# Mutations in a nanobody against an Aeromonas VgrG/Pvc8 protein

The target was a contractile injection system protein of the VgrG/Pvc8 family from Aeromonas salmonicida.

Target sequence: MAQSTGLQFTVKVGALADSTFVVASFKLEEGLNRPFNLKLEVASHQPDIDFGAVLDQPCELLVWYNGELQRRVCGVVSEFAQGDSGFRRTRYSLEVKPALWRLSLRQ

Starting nanobody, numbered sequentially along the chain: QVQLQESGGGLVQAGGSLRLSCAASRSISSFLMINWYRQPPGMQRELVATIIFPFLTIYADSVKGRFTISRDRARNTVYLQMNSLKPEDTGVYYCNAGEEWSGGKPSPDYWGQGTQVTVSS

Predicted starting complex, target first:
Amino acid sequence: MAQSTGLQFTVKVGALADSTFVVASFKLEEGLNRPFNLKLEVASHQPDIDFGAVLDQPCELLVWYNGELQRRVCGVVSEFAQGDSGFRRTRYSLEVKPALWRLSLRQ
Amino acid sequence: QVQLQESGGGLVQAGGSLRLSCAASRSISSFLMINWYRQPPGMQRELVATIIFPFLTIYADSVKGRFTISRDRARNTVYLQMNSLKPEDTGVYYCNAGEEWSGGKPSPDYWGQGTQVTVSS
């Protein structure tokens, strides 16, 4: 399929290898007086990922445009759930809350 | 059902400015992202700018420093301010939006009808 946006999204969670999760979908929800609530659906070839390796860990959603990193959306994993385990991969859901310091303070 | 309506296109001399508007029939707070694409004459549609709520803007290299995407929540409208226009900016400009990112694209995938921008030398 032709590249309609040039946008790509990748995710890093805690100490897990960068290849652990592939982003299937995500949604950013804006709250009143809050920066965001990030909901991620990811896939992994690793079944039964330890919840302790994910819950309460730092999480970064990386935003790429034409192979160049544009932005990091940083937070802490507040919810983690294992979904369907298929023949070749397992689906997981993450909910990510903002980090204590905001992106505007990171100049 | 979401309707997107572009406006603000027209004929402009090189070096001039235009501001495009994309008005949504529903609150833009429900959208993950709003994109501007353009289709030059006889060419494929290409991404120009995107705004990912609440805070991320991204621009194609060809328009960086000249174009600015912004939003007005009160009017449910996203703008594309186009300065220092060049003949190669000529094309039909489309607004595109989605509530989430899935399958490598916005989903649901909403599109406007387009507005013509013509930049004469």

Every structure described here, and every gain, loss or lack of change in binding, was computed rather than measured.

## P54Y

With P54Y in CDR2, the binder was predicted to grip the target better. Proline had only grazed target E30, whereas tyrosine lay against target L28 and F36. Neighboring binder F53 gained contacts with target F26, L61 and V73, and this wider hydrophobic contact plausibly outweighed a lost salt bridge between binder R73 and target E30. The variant became the baseline.

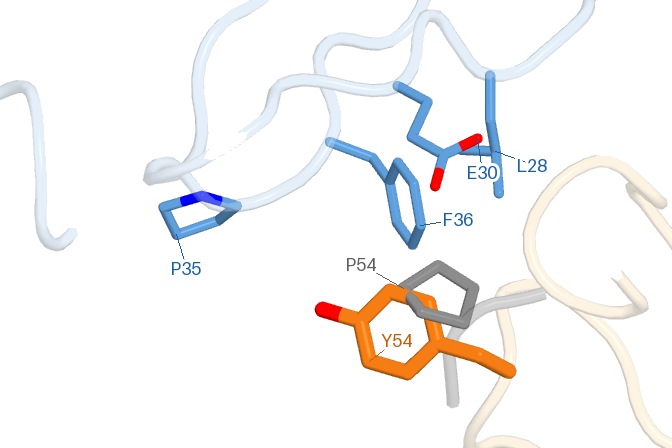
P54Y near target L28, E30 and F36, with the old side chain gray, the new one orange and target residues blue. Dashes in these pictures mark polar contacts in a single prediction; the text follows the consensus of the predictions, so the two can differ.

## F53L

With F53L, the modelled complex seemed more loosely bound. The CDR2 phenylalanine had reached target F9, F26, L28, L61 and V73, while leucine kept only L28. In this setting the smaller side chain apparently covered too little of the patch.

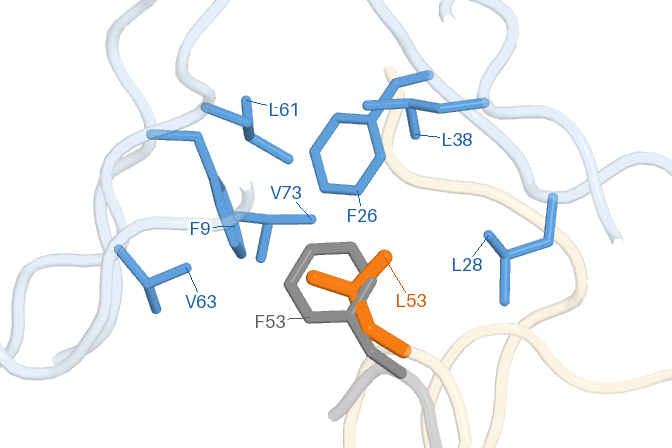
F53L among target F9, F26, L28, L61 and V73.

## S29T, F53I, Y59N and W101Y

The binder bearing S29T, F53I, Y59N and W101Y underperformed the baseline in the predictions. Isoleucine at 53 retained only target L28 and V73. In CDR3, tyrosine at 101 kept the backbone hydrogen bond to target F26 but lost target L7. Binder positions 29 and 59 had made little contact, so reduced hydrophobic packing was a likely cause, though no mutation was isolated.

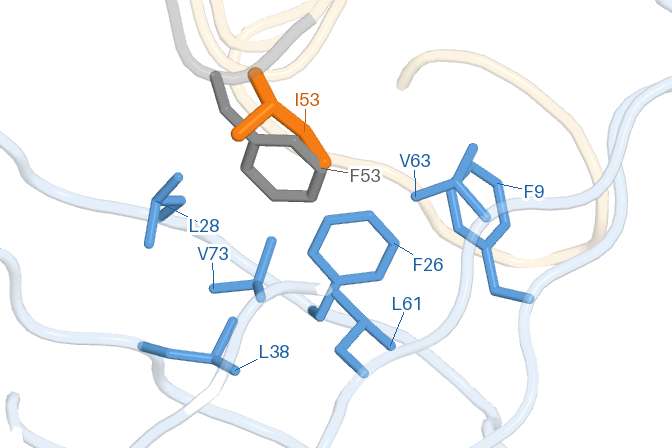
F53I among target F9, F26, L28, L61 and V73.

## G98A

G98A was computed to be favorable for binding and was carried forward. Neither residue at this CDR3 position touched the target steadily, but binder G103 gained a backbone hydrogen bond with target A24, and binder I52 met target F26, while binder L47 left target Y65. Alanine allows fewer backbone conformations than glycine and may have steadied the loop.

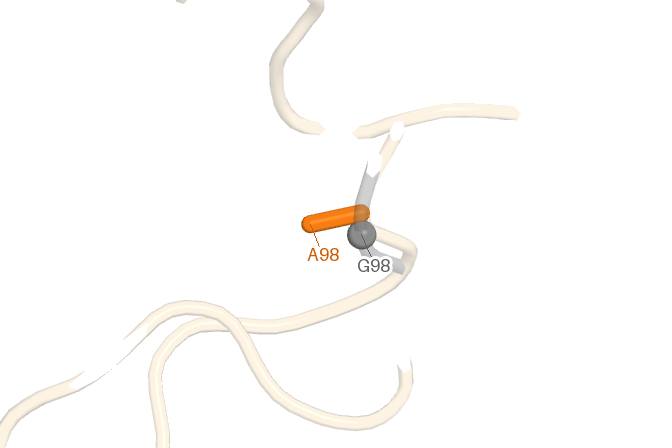
G98A, with no target residue near enough to be drawn.

## I52V, F53D, Y54K and E99W

Swapped into the baseline, I52V, F53D, Y54K and E99W severely impaired predicted binding. Valine preserved contact with target F9 and F26, and binder position 99 remained peripheral. Aspartate at 53 gave up the hydrophobic patch for target K27 and the backbone of L28, while lysine at 54 scarcely reached the target. The pose shifted, and binder W101 lost its backbone hydrogen bond. Placing charges against a nonpolar surface probably contributed.

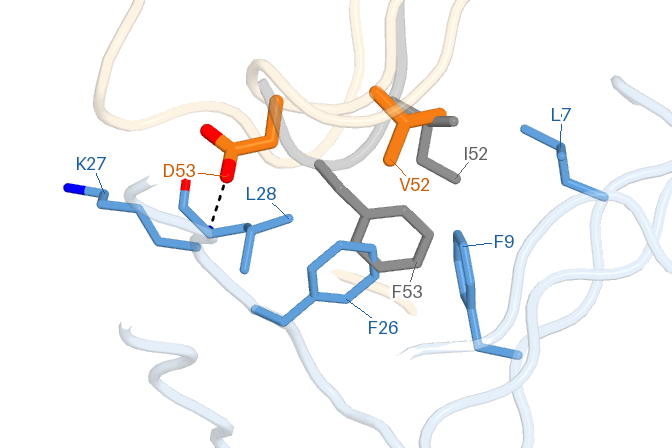
F53D and I52V near target F9, F26, K27 and L28, with the old binder laid onto the new pose.

## L32I

With L32I in CDR1, the binder was expected to hold the target far less well. Isoleucine kept leucine's contacts with target F26 and L28 and added K27, although binder I52 lost target F26. These small changes did not explain so large a penalty; branching close to the backbone may have suited the loop poorly.

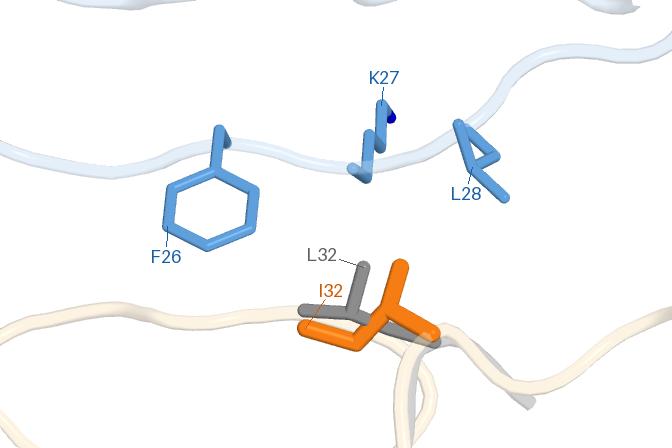
L32I beside target F26, K27 and L28.

## F53L in the G98A background

With F53L, the complex this time seemed just as tightly bound in the model, and the baseline stood. Leucine gave up target F26 and L61 but held both L28 and V73. Retaining V73 might explain why it was tolerated better than before.

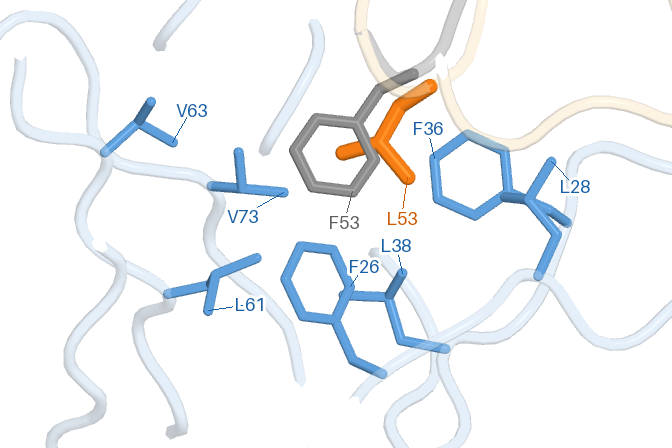
F53L among target F26, L28, L61 and V73.

## F53V, Y54H, I58L and G103V

The variant carrying F53V, Y54H, I58L and G103V was predicted to fall short of the baseline. Valine at 53 reached only target L28, and histidine at 54 exchanged target L28 and F36 for a hydrogen bond to E30. Leucine at 58 added target L7 and valine at 103 rested on target A24, but the pose shifted and binder W101 lost target L7. Thinner coverage of the hydrophobic patch may have outweighed the gains.

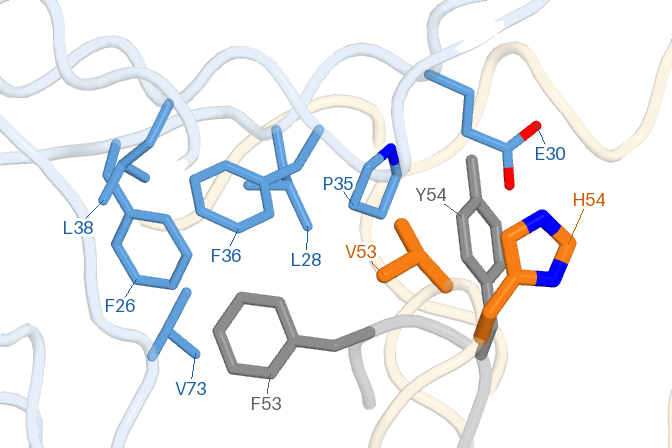
F53V and Y54H near target L28, E30, F36 and V73.

## E100D

E100D in CDR3 was strongly unfavorable for computed binding. Glutamate had lain against target K27, whereas aspartate, with the same charge but one methylene fewer, merely brushed target F26. Binder L32 also lost target L28, and binder Y54 lost target F36, suggesting that side-chain length here helped seat the other loops.

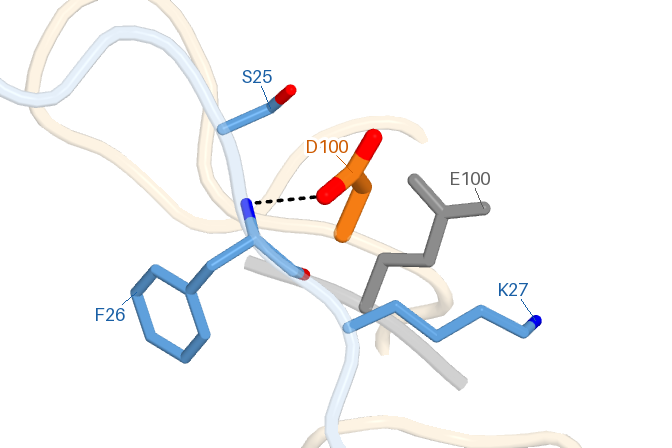
E100D beside target S25, F26 and K27.

## F53L, F55Y, L56I and P108N

Introduced together, F53L, F55Y, L56I and P108N boosted predicted binding, and all four entered the baseline. Leucine at 53 traded target F26 and L61 for L38 while keeping L28 and V73. Isoleucine at 56 kept target R71 but lost V63, binder position 55 stayed marginal, and 108 made no steady contact. Binder I52 and I58 both gained target L7, and binder L32 gained target K27, although the hydrogen bond to target A24 disappeared. The benefit may have come from this broad repacking and could not be assigned to one mutation.

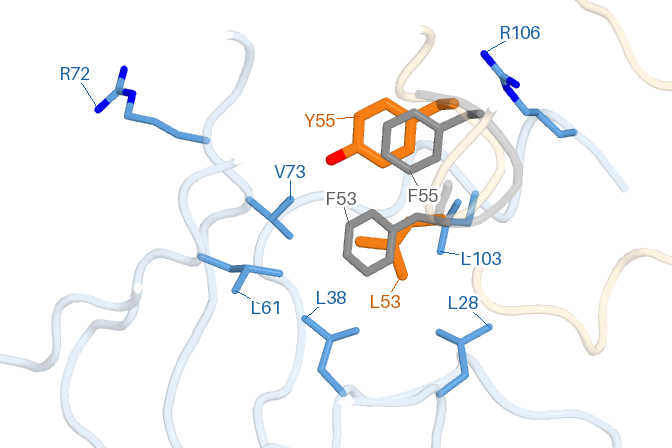
F53L and F55Y near target L28, L38, R72 and V73.

## Y54N

With Y54N, the binder's modelled grip was about the same, and the mutation was not kept. Asparagine lost tyrosine's contacts with target L28 and F36 and formed no steady replacement. The ring appeared dispensable in this baseline.

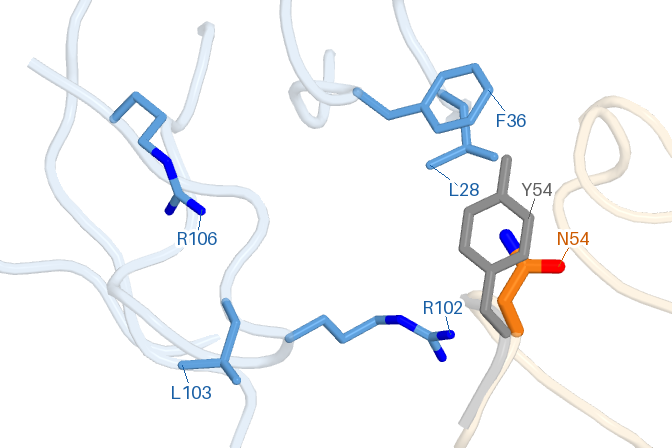
Y54N near target L28, F36, L103 and R106.

## Y54S

With Y54S, the predicted complex seemed as tightly bound as the baseline, which stayed in place. Serine likewise had no lasting contact with the target. The earlier gain from P54Y may therefore have owed something to removing proline's backbone constraint.

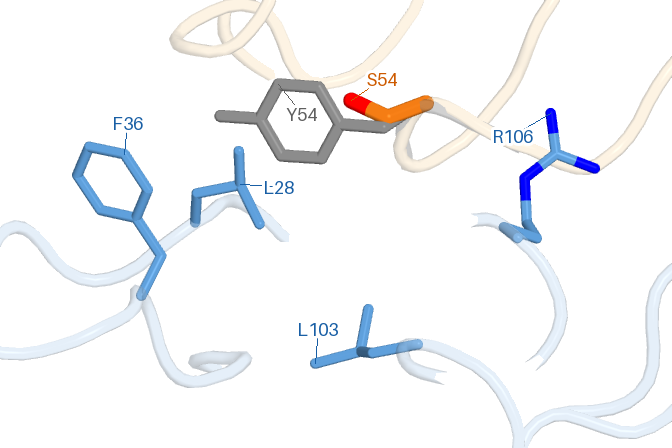
Y54S near target L28, F36, L103 and R106.

## I58Y

The binder bearing I58Y fell far below the baseline in predicted binding. This CDR2 isoleucine had fitted against target L7, Y65 and Q70, but tyrosine kept only Y65. The pose shifted and binder L53 lost target V73, as though the site could not accommodate the larger ring.

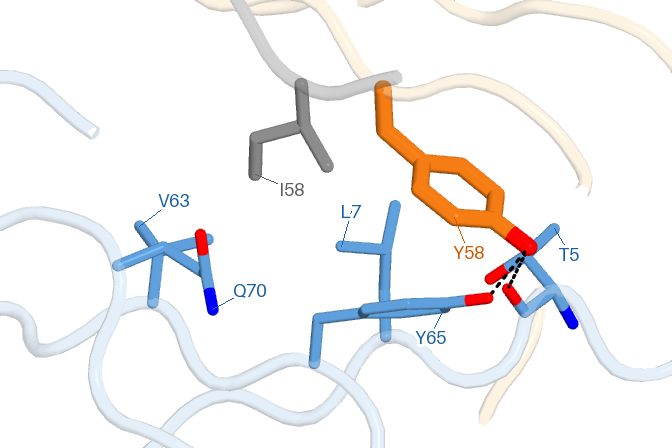
I58Y among target L7, Y65 and Q70.

## S29R

S29R in CDR1 was neutral for computed binding and was not retained. Serine had barely reached target E30 and F36, while arginine formed a salt bridge with the first and leaned on the second. The cost of desolvating and ordering a long charged side chain may have cancelled these gains.

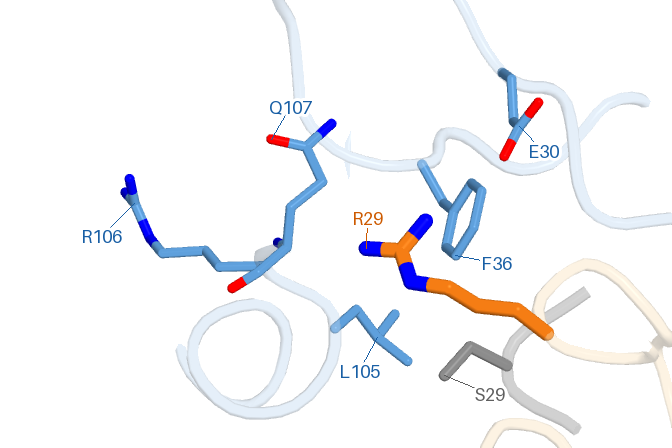
S29R near target E30 and F36.

## Y55F, I56T, Y59E and E100D

Placed in the baseline, Y55F, I56T, Y59E and E100D weakened predicted binding. Threonine at 56 added a hydrogen bond to target R71, and binder positions 55 and 59 remained peripheral. Aspartate at 100 still touched target K27 but lacked glutamate's hydrogen bond to target S25, and binder L32, I52 and L53 each lost some packing. The result was consistent with the earlier E100D penalty, although the other mutations may have contributed.

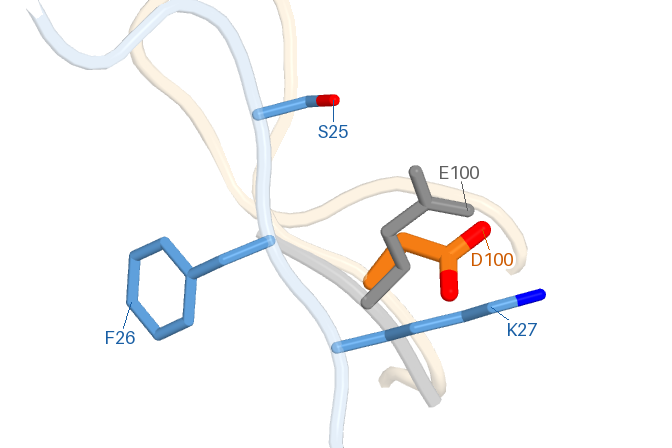
E100D beside target S25, F26 and K27.

## Y55F

With Y55F alone, the binder was expected to grip about as well as before, and tyrosine was retained. Tyrosine had skimmed target R72 and V73, whereas phenylalanine rested on target R71. The hydroxyl seemed to matter little, making this mutation an unlikely source of the preceding loss.

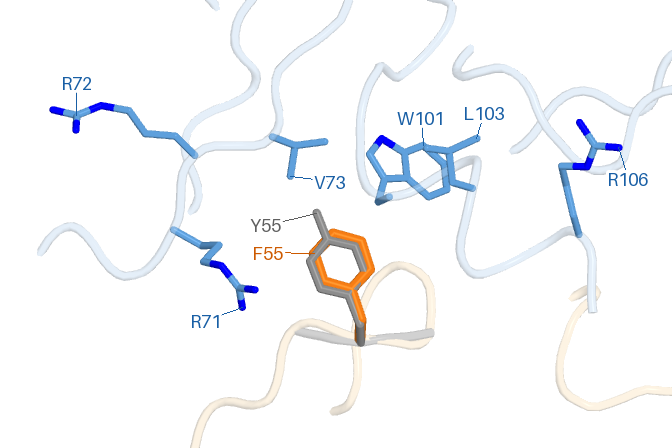
Y55F near target R71, R72 and V73.

## F31Y, I51Y, T57I and W101L

With F31Y, I51Y, T57I and W101L, the modelled complex seemed far more loosely bound. The binder adopted a different pose, in which leucine at 101 lost target L7, gained V23 and A24, and moved its backbone hydrogen bond from target F26 to A24. Isoleucine at 57 gained a backbone hydrogen bond to target R71, while neither new tyrosine made steady contact. Losing the broad tryptophan ring was a plausible cause, but effects of the other mutations within the binder could not be excluded.

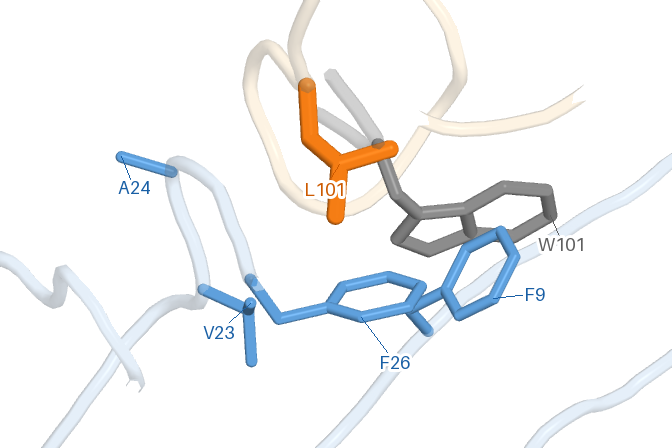
W101L near target F9, V23, A24 and F26, with the old binder laid onto the new pose.

## The design with F53L, P54Y, F55Y, L56I, G98A and P108N

The best design combined these six mutations and was predicted to bind far better than the starting nanobody, with a confidently modelled interface.

Final sequence: QVQLQESGGGLVQAGGSLRLSCAASRSISSFLMINWYRQPPGMQRELVATIILYYITIYADSVKGRFTISRDRARNTVYLQMNSLKPEDTGVYYCNAAEEWSGGKPSNDYWGQGTQVTVSS

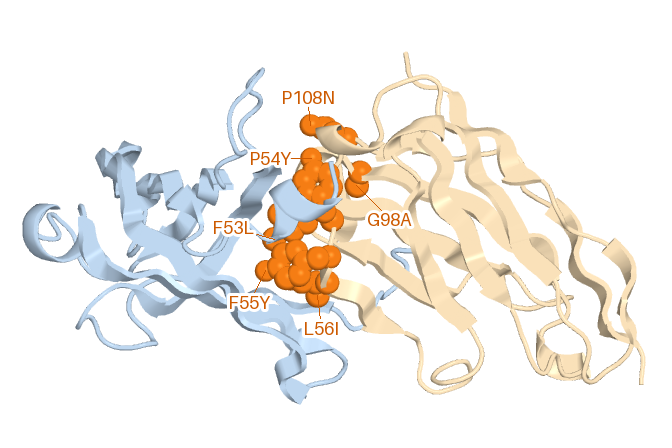
The final complex, with the target pale blue, the binder pale orange and side chains that differ from the start as orange spheres.

## What the predictions favored

The predictions favored a binder that covered the target's hydrophobic strands with closely fitted nonpolar side chains. Binder W101 lay across target L7, F9 and F26 and paired with the F26 backbone. In CDR2, I52 covered target L7 and F9, I58 met target L7, Y65 and Q70, and position 53 engaged target L28 and V73, using phenylalanine or, in a suitable background, leucine. Binder position 32 preferred leucine beside target F26, and position 100 preferred glutamate, long enough to reach target S25 and K27. Alanine at 98 helped without steady contact of its own.

The edges of the binder's interface were more forgiving. In the final background, position 54 accepted tyrosine, asparagine or serine, 55 accepted tyrosine or phenylalanine, and a salt bridge from 29 brought no predicted gain. The clearest changes to avoid were L32I, I58Y and E100D, each very costly alone. Variants with smaller residues at 101, or with valine, isoleucine or aspartate at 53, also fared poorly, although those changes were seen only alongside other mutations.